Side-chain changes in a minibinder against a PAAR domain-containing protein

The target is a PAAR domain-containing protein from Pseudomonadota.

Target sequence: MPQKTIIRAGDKTSHGGTVLEGHPLVTLLGKPVAGVGHRVSCPQCGGNPVIAEGSASVTMLGVCVAVDGMKTSCGATLIGSAPAQTAAA

Starting binder sequence: QFHGIYSPEFVKTVLDNKERILSEFSSEDDRKNFLELYEIIKKAAEKVKDGNPEKYEEEIFPHVNLVDMFKVFAKTIDIVLEIIKENQ

Predicted complex (target, then binder):
Amino acid sequence: MPQKTIIRAGDKTSHGGTVLEGHPLVTLLGKPVAGVGHRVSCPQCGGNPVIAEGSASVTMLGVCVAVDGMKTSCGATLIGSAPAQTAAA
Amino acid sequence: QFHGIYSPEFVKTVLDNKERILSEFSSEDDRKNFLELYEIIKKAAEKVKDGNPEKYEEEIFPHVNLVDMFKVFAKTIDIVLEIIKENQ
Repeated sequence: MPQKTIIRAGDKTSHGGTVLEGHPLVTLLGKPVAGVGHRVSCPQCGGNPVIAEGSASVTMLGVCVAVDGMKTSCGATLIGSAPAQTAAA
Repeated sequence: QFHGIYSPEFVKTVLDNKERILSEFSSEDDRKNFLELYEIIKKAAEKVKDGNPEKYEEEIFPHVNLVDMFKVFAKTIDIVLEIIKENQ
């Protein structure tokens, strides 16, 4: 099964939104890792949506970490952008 | 005090506490993945001699950005924080 990428601040949603924050001490290439409760923006839905879904088995400093395909509270899908180790020489 | 996950303190703590951290993983897949992470961090420590957190991040990131490896990385972070607190 292909693995899912980790959601970070700056990642997009299927509603054209953006993950606004993550845990400040845990970064992947300078971007904070995001999980349940971290704020997202949503141009389509407005309000103050948050990441609503996280991995039950991946917690970090009390944060339930989100991966590609998980949902926000407004129903948007999170889109992981963290680069895989895929650069061919 | 814990100064972030790509610090010389984090790296040294992982390298100094291999067996204690390994003992916190009960799944054979998770134990195998931790051993891979340990070797990645060890190679990063050999390569990044000035302790620069950005260089550590560049060496470690490609191996922990997918959920299975990040799972063990995240738990390692929690365990390291506990060890550091115990030593203060």

All structures and binding outcomes described here are computed predictions, and none has been tested by experiment.

1. Pro62Asn scores below the starting design, which remains the baseline. Pro62, in binder helix 3, rests against target Gln85. The variant cannot be placed reliably on the target, so its contacts offer no explanation.

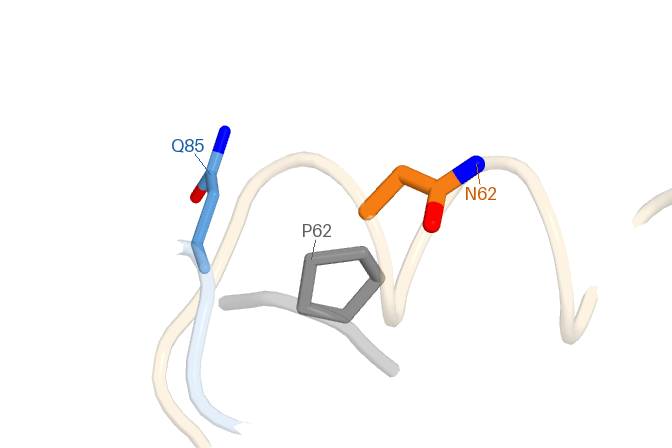
Pro62Asn overlaid on the earlier design's pose near target Gln85, with the old side chain gray, the new one orange and target residues blue. Throughout, dashed lines are the polar contacts of just the one model drawn; some don't hold up in repeat predictions, and the text doesn't count them.

2. Val67Glu leaves predicted affinity about the same and is not kept. In binder helix 4, either residue touches target Val67 and forms a backbone-to-backbone hydrogen bond with target Lys4. Glutamate adds a hydrogen bond to target Ser55, whose benefit may be offset by the cost of taking a charged group out of water.

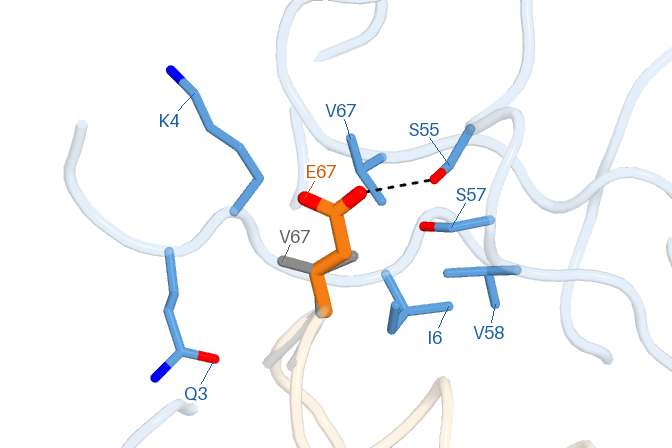
Val67Glu with target Lys4, Ser55 and Val67.

3. With Glu28Lys + Phe61Ala, the modelled interface improves greatly, and both changes enter the baseline. Binder position 28, in helix 2, makes no lasting target contact before or after. In helix 3, alanine retains phenylalanine's contacts with target Leu28 and Leu29 but gives up target Pro83, while binder Asn65 now meets target Ala82. Removing the ring may relieve crowding, though neither change is tested alone.

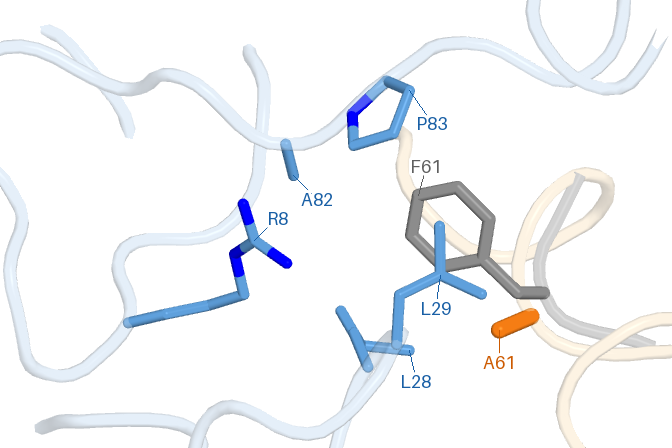
Phe61Ala with target Leu28, Leu29, Ala82 and Pro83.

4. Leu81Val is expected to enhance affinity and is carried forward. Both side chains touch target Leu61 from helix 4, and binder Asp78 gains contact with target Met60. The shorter valine may let this end of the helix settle more comfortably.

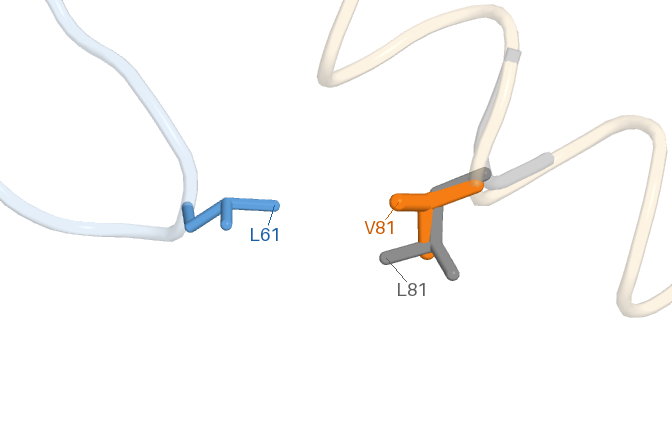
Leu81Val beside target Leu61.

5. Asn65Gln is favored by the calculation and joins the baseline. This binder loop residue keeps its main-chain hydrogen bond with target Ile6, and glutamine, longer by a methylene, also lies against target Ala82. Better reach is a plausible but tentative reason, since asparagine also makes that contact in the step 3 model.

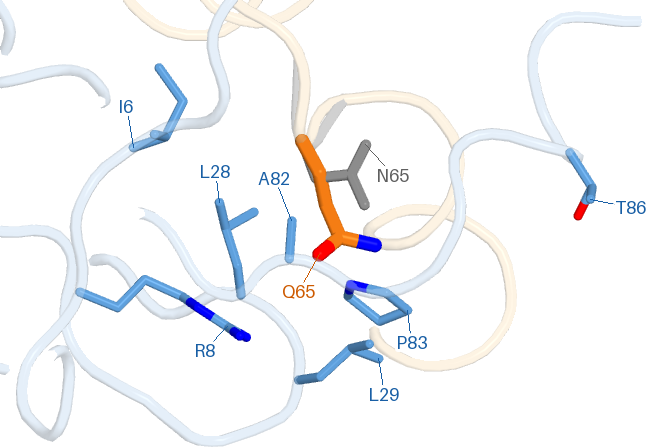
Asn65Gln with target Ile6, Ala82 and Pro83.

6. Phe70Trp scores far below the baseline, so phenylalanine stays. Its ring extends from helix 4 into a hydrophobic patch of target Ile6, Leu28, Val33, Val58, Met60 and Val65. Tryptophan touches all of these and target Val26 too, but may be too bulky to fit without strain. More contact need not mean better packing.

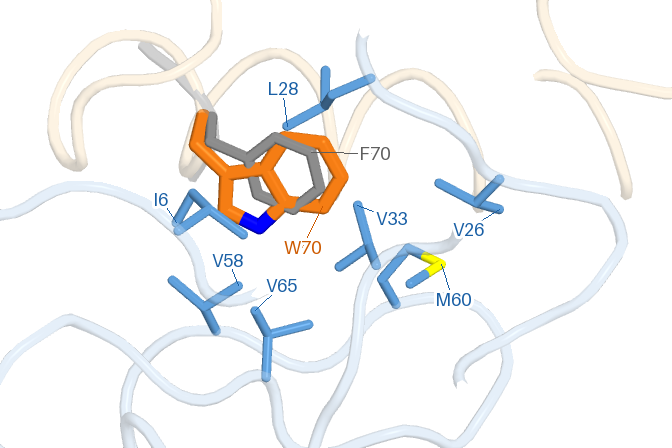
Phe70Trp among target Ile6, Val26, Leu28, Val33, Val58, Met60 and Val65.

7. Under Tyr6Gln + Asp78His, the modelled interface deteriorates sharply, and the pair is dropped. Binder loop residue Tyr6 lies against target Thr27 and hydrogen-bonds to its backbone, whereas glutamine only grazes target Leu28. In helix 4, histidine preserves aspartate's hydrogen bond to the target Leu61 backbone but loses contact with target Met60. Either change could be responsible.

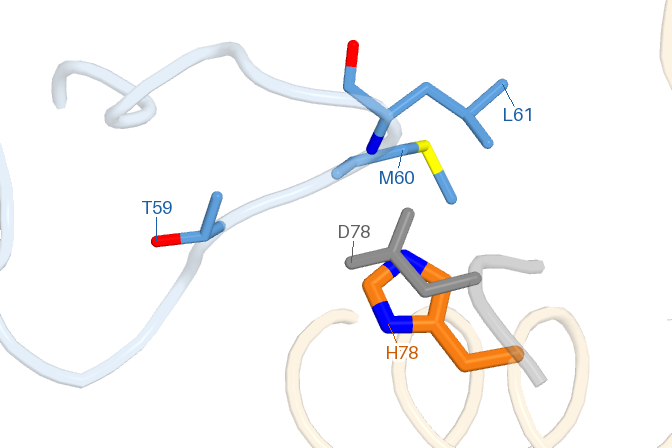
Asp78His with target Thr59, Met60 and Leu61.

8. Val67Arg + Asp78Ser is expected to give a weaker binder and is not retained. Arginine keeps valine's interactions and adds packing against target Lys4. Serine loses aspartate's contact with target Met60 and its hydrogen bond to target Leu61, perhaps because it is too short. That loss is a likely cause, although the effect of arginine cannot be separated from it.

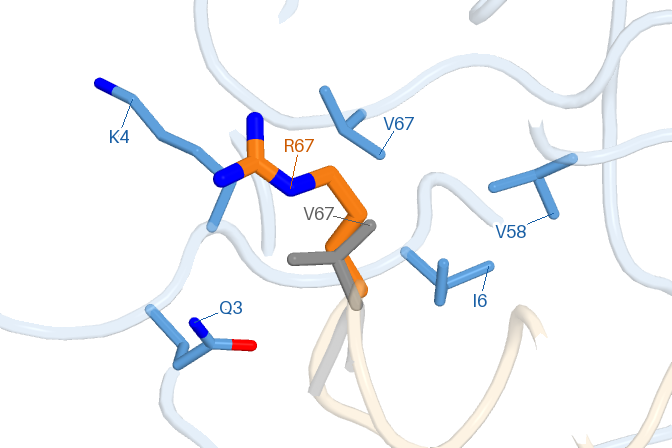
Val67Arg with target Gln3, Lys4 and Val67.

9. Gly4Ile is strongly disfavored by the calculation, and the baseline stands. This binder loop glycine just brushes target Leu25, and isoleucine finds no consistent partner, so the contacts explain little. The loop may need a backbone conformation that is easy for glycine and difficult for a beta-branched residue.

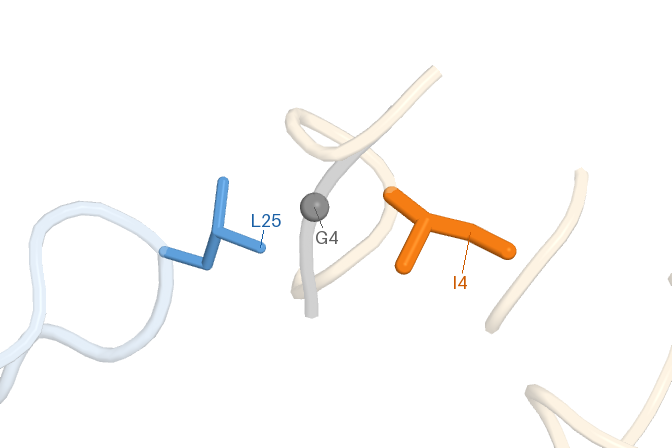
Gly4Ile near target Leu25.

10. Lys71Ile + Ile77Leu is expected to reduce affinity substantially, and neither change is kept. Both helix 4 positions hold their respective partners, target Val58 and Leu61, and leucine adds target Met60. Farther away, binder Phe2 and Leu66 lose contact with target Leu25 and Thr5, and binder Asp68 loses its backbone hydrogen bond to target Gln3. The pair may shift how the whole binder sits.

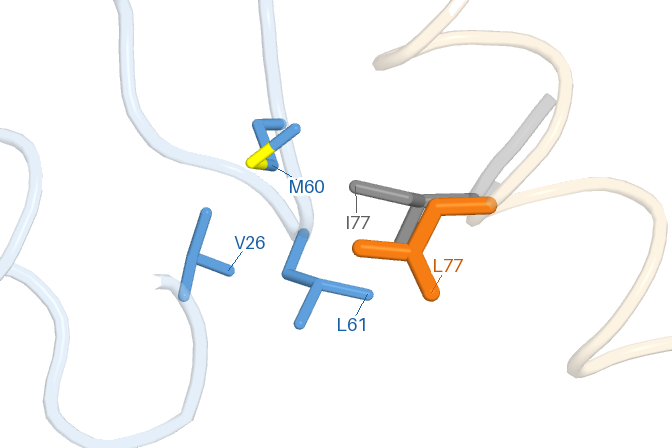
Ile77Leu with target Val26, Met60 and Leu61.

11. Val64Leu scores about level with the baseline, which keeps valine. From its binder loop, valine only skims target Ile6 and Leu28. Leucine makes fuller contact with target Leu28, but binder Gln65 parts from target Ala82, and the effects may cancel.

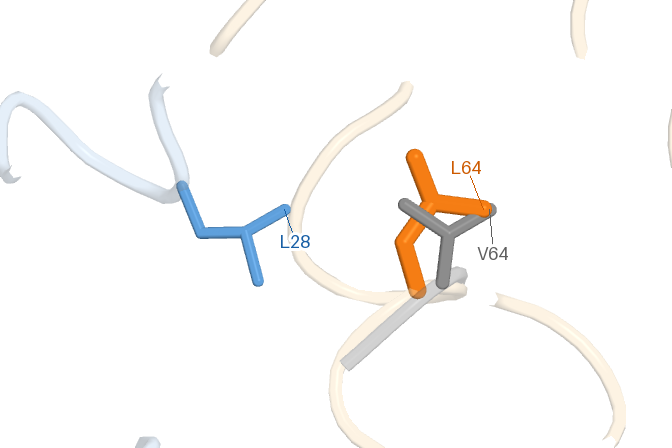
Val64Leu beside target Leu28.

12. Asp78Leu is expected to make a much weaker binder, so aspartate remains. Leucine loses the hydrogen bond to the target Leu61 backbone and the packing against target Met60, making only glancing contact with target Thr59 and Leu61. This isolated change suggests that the site needs a polar partner for the target's backbone, despite the hydrophobic side chains nearby.

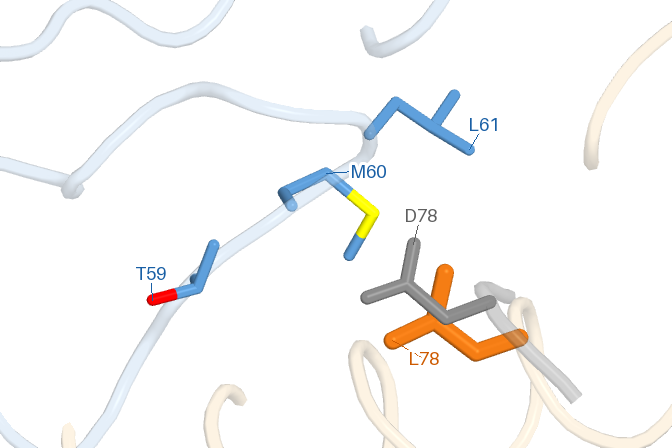
Asp78Leu with target Thr59, Met60 and Leu61.

13. Ala61Tyr + Gln65His scores far below the baseline and is set aside. Tyrosine keeps alanine's contacts, reaches target Pro83, Gln85 and Thr86, and hydrogen-bonds to the backbone of that proline. Histidine, however, loses the main-chain bond with target Ile6 and trades target Ala82 for Ala84, while binder Glu57 loses its bond to target Thr27. Crowding by a ring at binder position 61 would agree with step 3, but neither step isolates it.

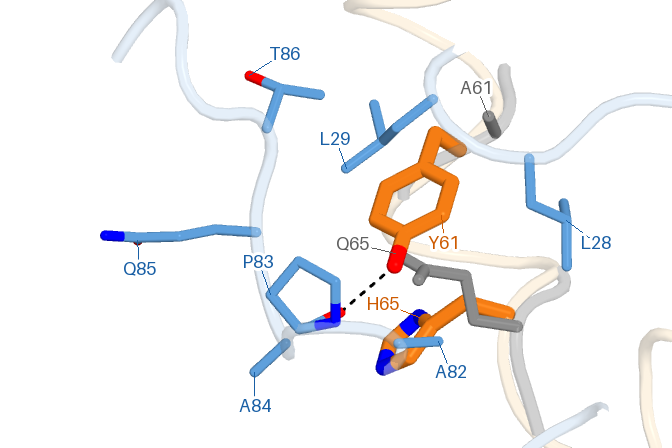
Ala61Tyr + Gln65His with target Leu28, Leu29 and Ala82 through Thr86.

14. With Gln65Val, predicted affinity is essentially unchanged, and glutamine stays. Valine maintains the backbone bond with target Ile6 and the contact with target Ala82, and adds target Leu28. Since a short nonpolar side chain does as well, length alone cannot explain step 5. Local packing may matter more.

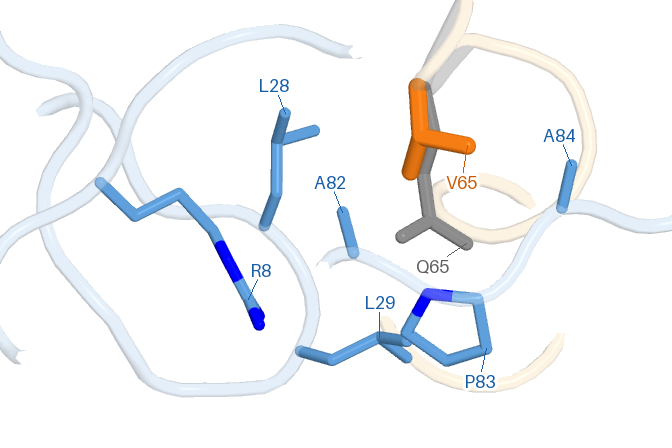
Gln65Val with target Leu28, Ala82 and Pro83.

15. Leu66Ser makes the modelled interface deteriorate markedly and is not adopted. This binder loop leucine lies across target Gln3, Thr5 and Gln85, whereas serine scarcely reaches the target. Binder Asp68 also loses its packing and hydrogen bond with target Gln3. Even polar target residues offer carbon surface, which leucine probably covers while steadying the loop.

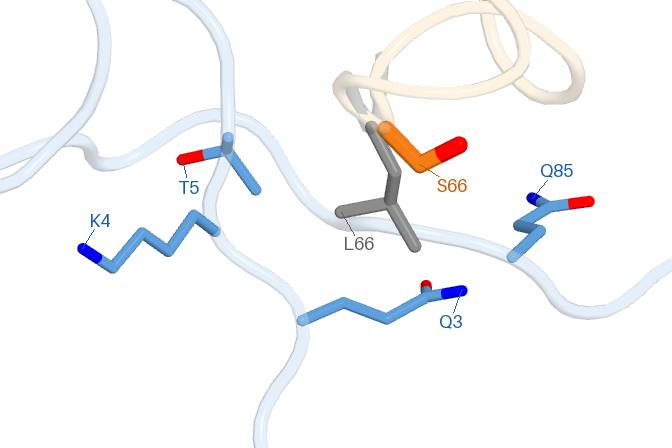
Leu66Ser with target Gln3, Lys4, Thr5 and Gln85.

16. Phe70Met + Lys71Asn is heavily disfavored by the calculation, leaving the baseline as it is. Methionine still touches target Ile6, Leu28 and Met60 but misses target Val33, Val58 and Val65. Asparagine keeps lysine's contact with target Val58. An underfilled hydrophobic patch is the likelier cause, though asparagine, a poor helix former, may contribute.

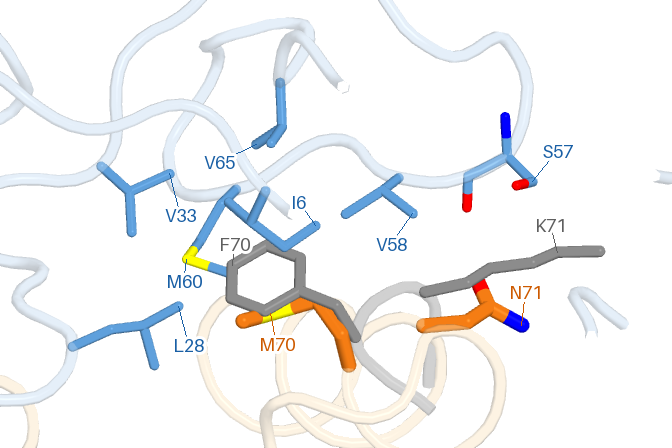
Phe70Met + Lys71Asn with target Ile6, Leu28, Val33, Val58, Met60 and Val65.

The best design of the series carries Glu28Lys + Phe61Ala + Asn65Gln + Leu81Val. Its interface is modelled with confidence, and it is expected to be a much stronger binder than the start.

Final binder sequence: QFHGIYSPEFVKTVLDNKERILSEFSSKDDRKNFLELYEIIKKAAEKVKDGNPEKYEEEIAPHVQLVDMFKVFAKTIDIVVEIIKENQ

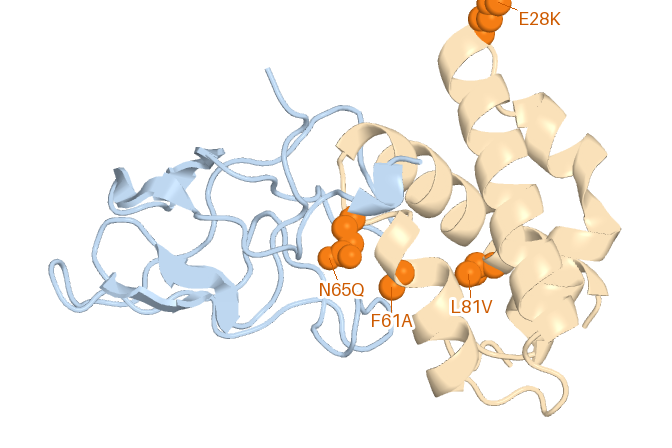
The final complex, with the target pale blue, the binder pale orange and side chains that differ from the start as orange spheres.

Against this target, the predictions favor a binder that fits hydrophobic side chains on the target's loops and hydrogen-bonds to their backbone. Binder Phe70 fills the main hydrophobic patch, and Leu66 supplies nonpolar bulk beside target Gln3 and Thr5. Binder positions 65 and 67 pair their backbones with target Ile6 and Lys4 and allow some variety: glutamine or valine at 65, valine or glutamate at 67. Binder Asp78 provides a polar partner for the target Leu61 backbone, while binder Tyr6 and Glu57 bond to the target loop from Thr27 to Gly30, although neither of these last two is tested alone.

Elsewhere in the binder, the calculations favor glycine at 4, valine at 81 and, on evidence from paired changes only, alanine at 61. They argue against tryptophan at 70, serine at 66 and leucine at 78, and more generally against gaining contacts at the expense of existing backbone hydrogen bonds.